The target is a (2Fe-2S)-binding protein from Halobacteria.

Target sequence: MSGRKRHQVATSEELDDASRVIADIRGREIAVFSYDGEYYAVANHCIHQAGPLCEGELQATREFSTGEDGWEWRQQEKKQVIVCPWHAWRFDITTGESVDDDRYAVPTYETEVEDGQVFVIA

Starting binder: SLRVRLKIIKILVFPNNYIIELSVRLRNIDPDEFILQLIERLQALGLRVKTISYYEKEPGHYIVTITALGDSENAEEKAKEIVKKIRKAIKEIN

All structures and binding effects described here are inferred by computation rather than observed.

With N17->R + Y55->E in place, the binder is predicted to bind far worse than its parent, the starting design. In the parent, N17 on strand 2 hydrogen-bonds to the backbone of target D100, while Y55 on strand 3 bonds to target Q59 and lies against T61. The variant has no reliable pose, and either mutation could be responsible.

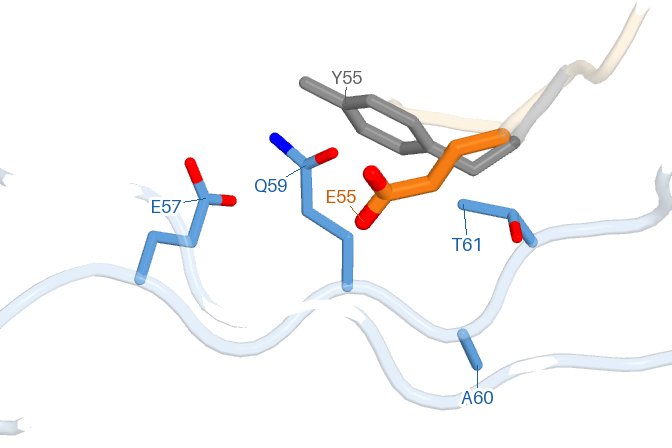
Y55->E laid onto the parent's pose near target E57, Q59, A60 and T61, with the old side chain gray, the new orange and target residues blue. In every panel, a dashed line is a polar contact in that particular model; some don't hold up in repeat predictions, and the text doesn't count them.

R48->S + S53->N greatly weakens the modelled interaction. The binder's loop residue R48 ordinarily rests on target W71 and bonds to the D69 backbone, and S53 on strand 3 meets target E63. Serine may be too short to replace the arginine, though no dependable pose emerges to show this.

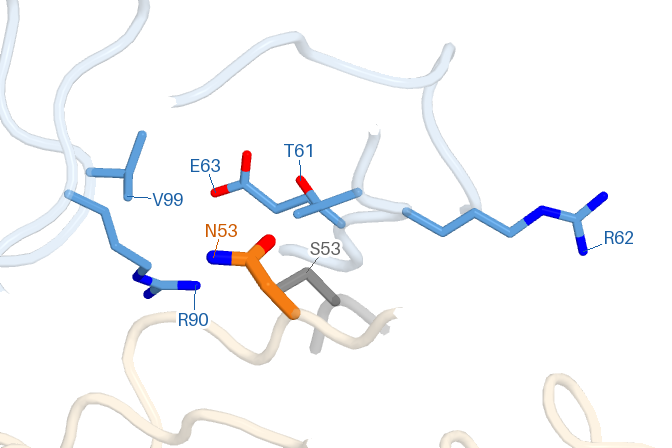
S53->N beside target T61, R62, E63, R90 and V99.

If R48->M + I52->V were made, binding would be expected to suffer severely. Methionine lacks the donor group that R48 offers target D69. Binder I52 pairs with target F64 through the backbone, which valine could also do, so that contact does not explain why the complex becomes uncertain.

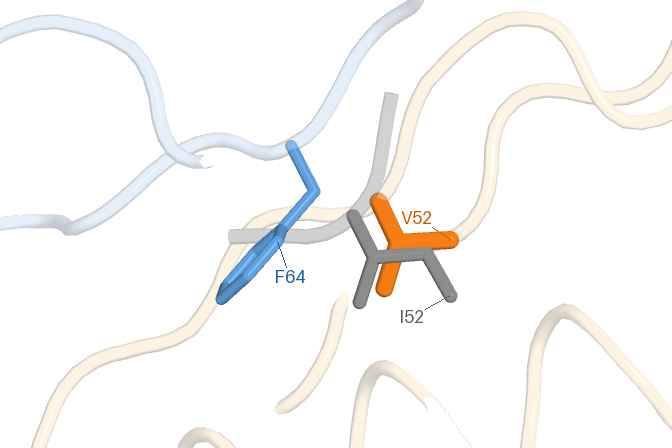
I52->V beside target F64.

With I39->F + Q43->R + T67->I included, the binder is predicted to outbind the parent, and all three are carried forward. On helix 1, position 39 trades target F64 for T66 while keeping W73. R43 retains the glutamine's packing and backbone bond with target W71 but gives up the bond to G70. On strand 4, I67 settles against target D100, which threonine only grazed. An aromatic ring and a long cationic side chain plausibly suit the target's tryptophans, but the three contributions cannot be separated.

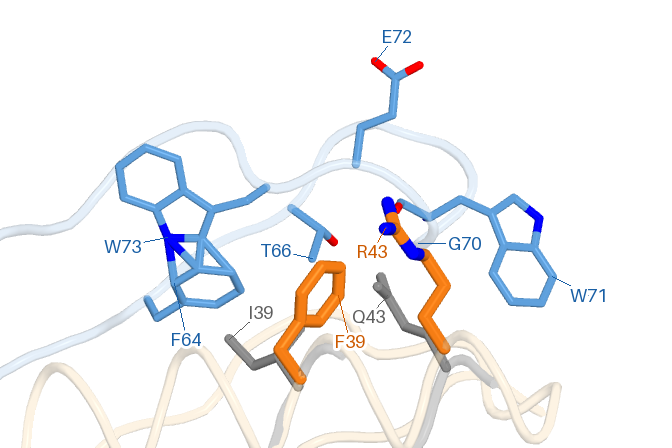
I39->F + Q43->R among target F64, T66, G70, W71, E72 and W73.

With L36->Q + Y55->F + L69->W added, computed binding improves, making this the new parent. Helix residue 36 exchanges packing on target F64 and W73 for a hydrogen bond to W73. Binder F55 stays against target Q59 without the tyrosine's hydrogen bond, which thus seems dispensable. Binder W69 leans on target E68, in a loop that leucine scarcely reached. Binder F39 and I52 also gain contact with target W71 and W73 respectively, so a closer fit around the tryptophans may contribute.

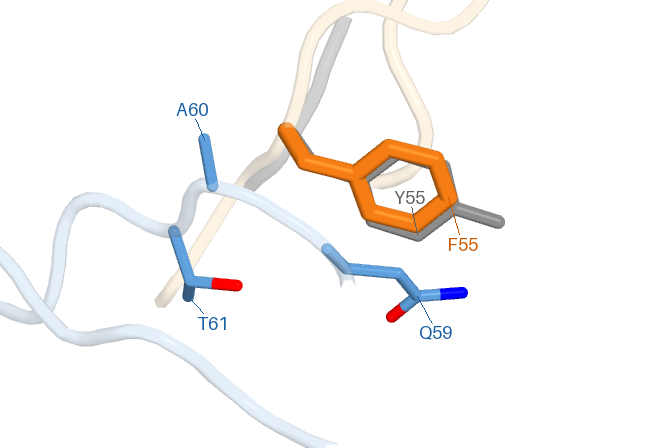
Y55->F beside target Q59, A60 and T61.

F39->I + R43->I sharply weakens the predicted interaction. Binder F39 spans target T66, W71, E72 and W73, whereas isoleucine reaches only W73. Binder I43 still touches target W71 but loses the hydrogen bond. Binder Q36 and I52 also lose their hold on target W73, suggesting that the larger helix residues support their neighbours' contacts.

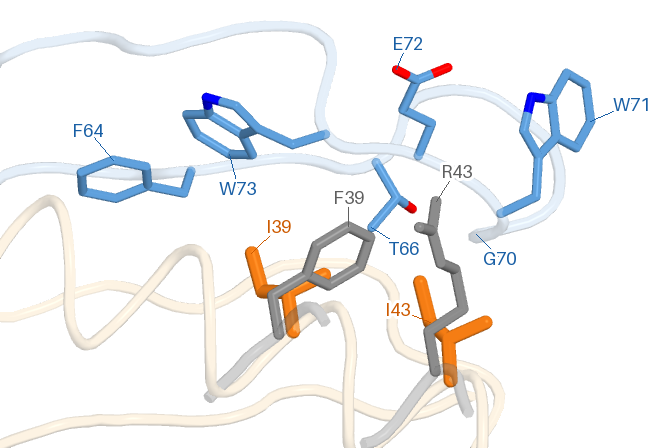
F39->I + R43->I among target F64, T66, G70, W71, E72 and W73.

If D32->V + T51->E were made, predicted binding would be badly compromised. Valine cannot keep the salt bridge from helix residue D32 to target R62. On strand 3, T51 lies against target E63 and S65, where a glutamate would bring like charges together. Either could explain the lack of a settled pose.

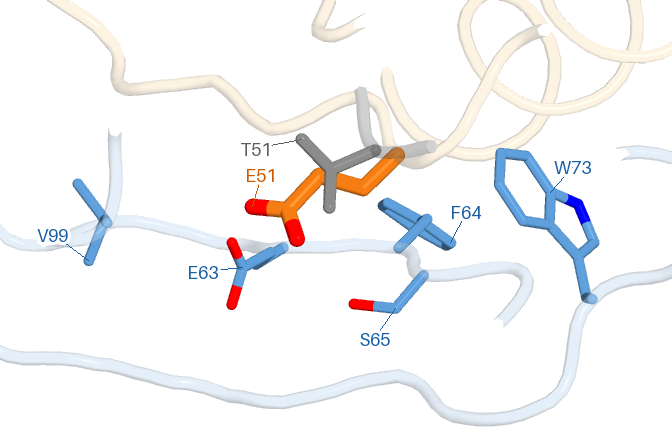
T51->E laid onto the parent's pose near target E63, F64, S65, W73 and V99.

Carrying F39->I + I67->T, the binder is expected to fall far short of the parent. These reversions remove the ring lying on target W71 and W73 and the isoleucine on target D100. No convincing pose remains, although the starting design has both residues, so their effect seems to depend on the surrounding sequence.

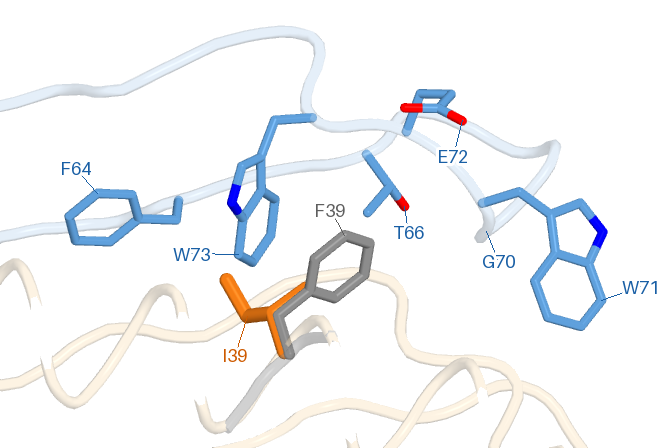
F39->I laid onto the parent's pose near target F64, T66, G70, W71, E72 and W73.

With K10->Y + V49->F + I52->L in place, modelled binding is much worse, and the binder cannot be placed reliably. In the parent, K10 on strand 1 only brushes target A88, but V49 and I52 make backbone bonds to target T66 and F64, and I52 touches target W73. Reshaping these side chains may disturb the pairing of binder and target strands.

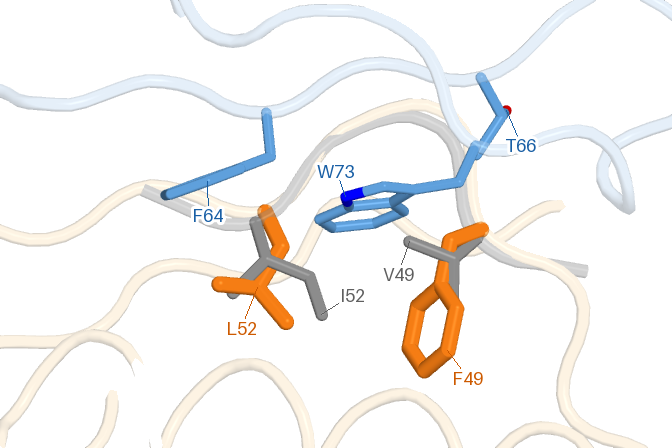
I52->L + V49->F beside target F64, T66 and W73.

In the next round, D32->N + T51->V greatly weakens the computed interaction. The binder adopts a different pose, in which neither new residue keeps a steady contact. Both mutations roughly preserve size, which points to the charge facing target R62, the hydroxyl near target E63 and S65, or both.

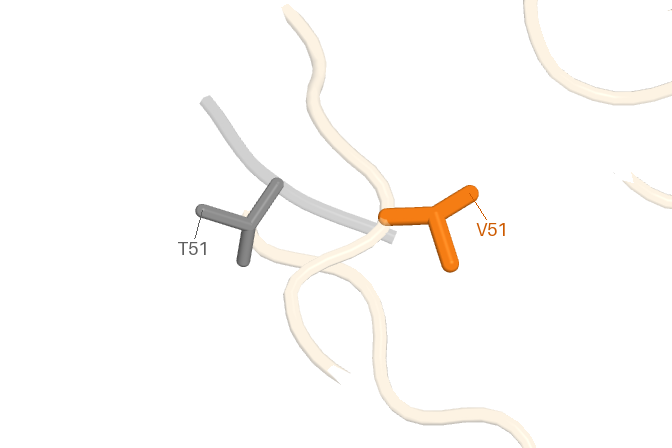
T51->V with the old binder laid onto the new pose and no target residue close enough to draw.

If I35->F + Q36->E were made, binding would be expected to drop steeply. On the parent's helix, I35 rests on target F64 and Q36 bonds to target W73. A ring might crowd the former, and a new negative charge may suit this acidic target poorly, but there is no trustworthy pose to confirm either.

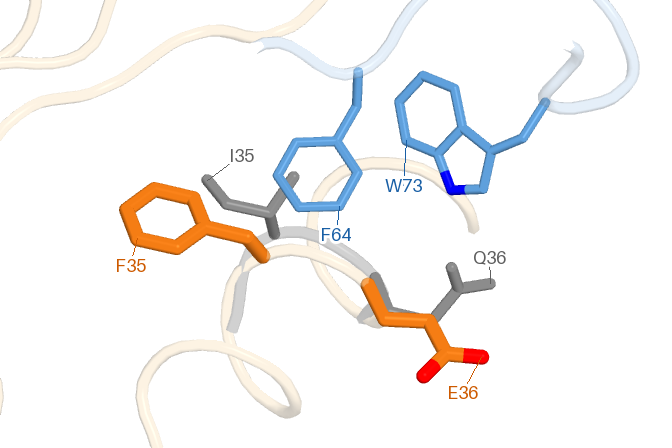
I35->F + Q36->E laid onto the parent's pose near target F64 and W73.

With D32->K + R43->F + K50->F included, the binder is predicted to underperform the parent by a wide margin, with no clear pose. Binder K32 would face target R62 with a like charge, and F43 cannot donate the bond to target W71. Binder F50 could keep its backbone bonds to target T66, but not the lysine's salt bridge to D102.

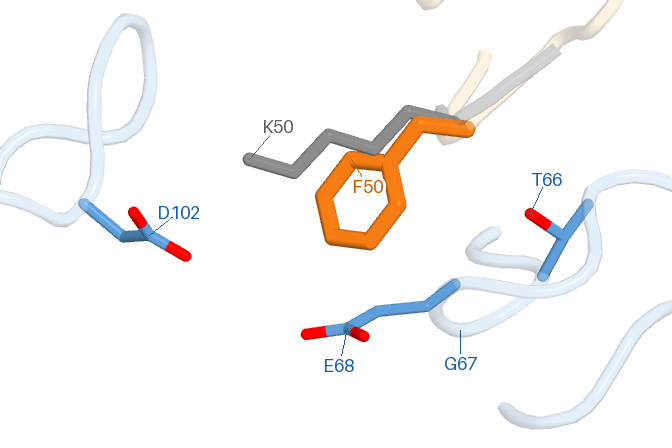
K50->F laid onto the parent's pose near target T66, G67, E68 and D102.

With R48->A + V49->E in place, computed binding is far poorer and the pose is undetermined. Alanine gives up the arginine's reach to target W71 and the E68 backbone. Binder position 49, whose backbone bonds to target T66, acquires a charge that the nearby acidic loop may repel.

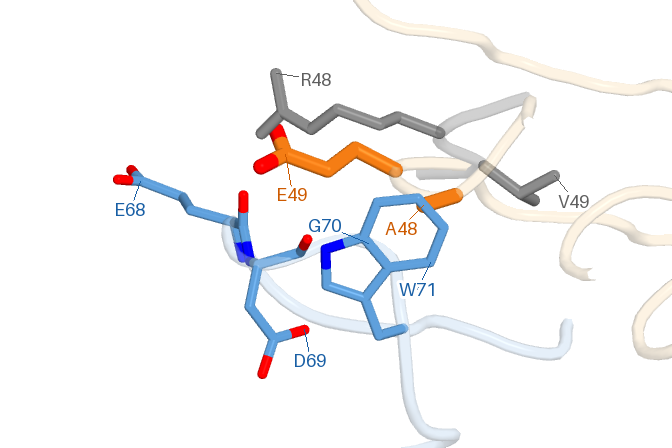
R48->A + V49->E laid onto the parent's pose near target E68, D69, G70 and W71.

I35->V + A68->P strengthens the predicted interaction, and the variant becomes the parent. Binder V35 sits on target F64 as isoleucine did, and position 68 on strand 4 has no stable target contact before or after. These local contacts do not explain the gain. A small shift in seating may, since binder F14 and P15 now reach target W89, and F14 also meets target D100. Meanwhile, binder R48 loses its bond to target E68, and binder T65 leaves target R90.

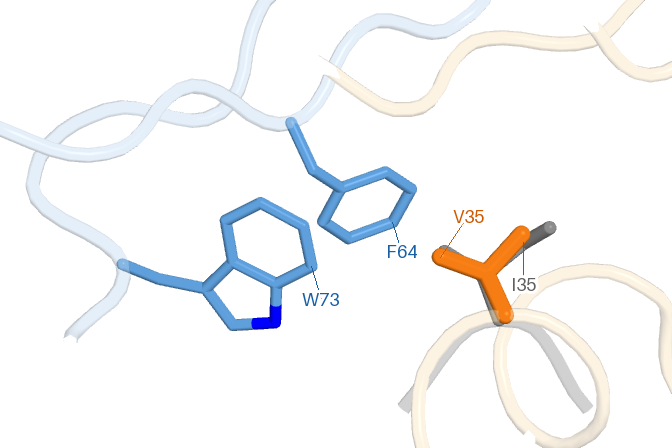
I35->V beside target F64 and W73.

If I19->M + F39->L + W69->M were made, modelled binding would be compromised. On strand 2, M19 only skims target R90 and D100, where isoleucine rested on D100. Binder L39 keeps target W73 but loses T66 and W71, and binder M69 keeps target G70 but loses G67 and E68. A salt bridge gained between binder K50 and target D102 apparently cannot offset the thinner packing.

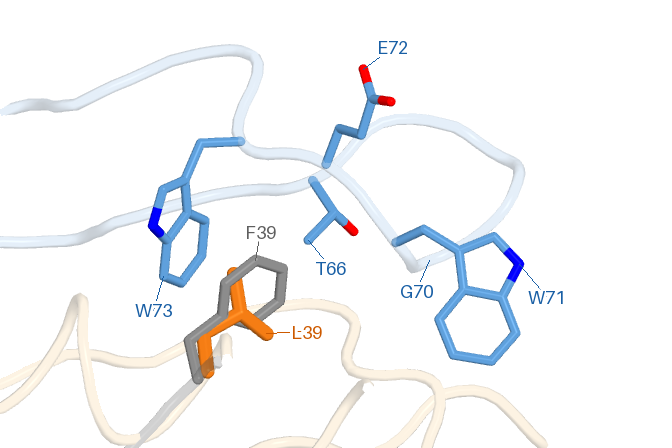
F39->L among target T66, G70, W71, E72 and W73.

Carrying R48->N + F55->L + I67->K, the binder is expected to bind less well than the parent. Binder L55 preserves the contacts with target Q59 and T61, and K67 adds a bond to the backbone of target V99. Binder N48 still touches target W71 but loses G70 and the bond to D69. That loss is a plausible cause, although binder I19, V49 and W69 also shed packing.

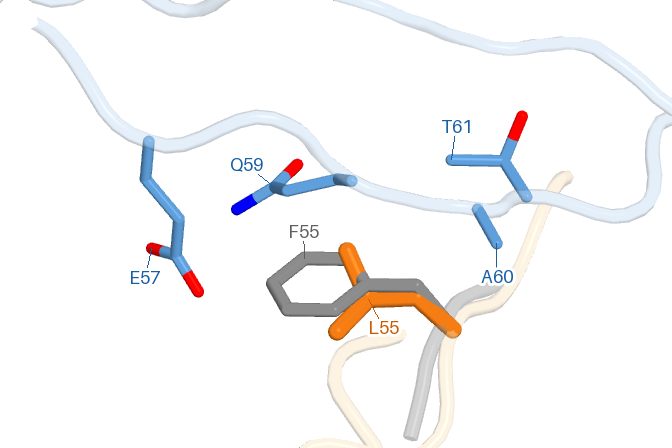
F55->L beside target E57, Q59, A60 and T61.

The best design combines I35->V + L36->Q + I39->F + Q43->R + Y55->F + T67->I + A68->P + L69->W and is predicted to bind far better than the start.

Final binder: SLRVRLKIIKILVFPNNYIIELSVRLRNIDPDEFVQQLFERLRALGLRVKTISYFEKEPGHYIVTIIPWGDSENAEEKAKEIVKKIRKAIKEIN

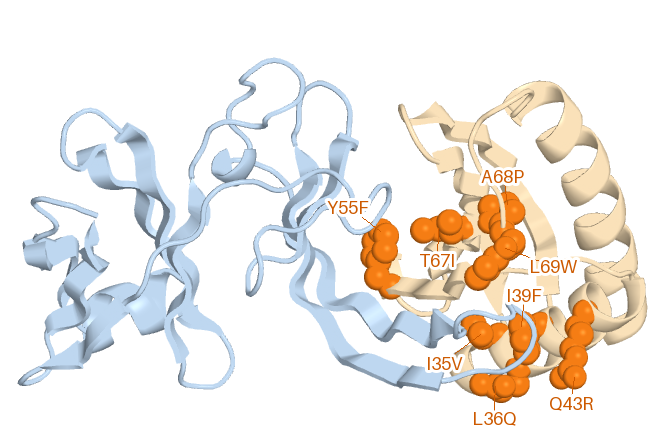
The final complex, with the target pale blue, the binder pale orange and side chains that differ from the start as orange spheres.

The predictions favor a binder whose strand 3 pairs, through the backbones of K50, I52 and Y54, with target T66, F64 and R62. Around target W71 and W73, they favor an aromatic ring at binder position 39, long hydrogen-bond donors at 43 and 48, and a neutral amide at 36. The best design also offers an acid at 32 to target R62, a small aliphatic residue at 35 to target F64, and a broad ring at 69 to the target's G67 to G70 loop. Binder F55 covers target Q59 and T61, while binder F14 to N17 and I19 engage the patch around target W89, D100 and D101.

The predictions disfavor removing the charge at binder position 32, shrinking 39 or 48, adding bulk at 35 or 49, and placing glutamate at 36, 49, 51 or 55. Because every round changes several residues together, each preference is an inference, best supported where it recurs, as at 32, 39 and 48.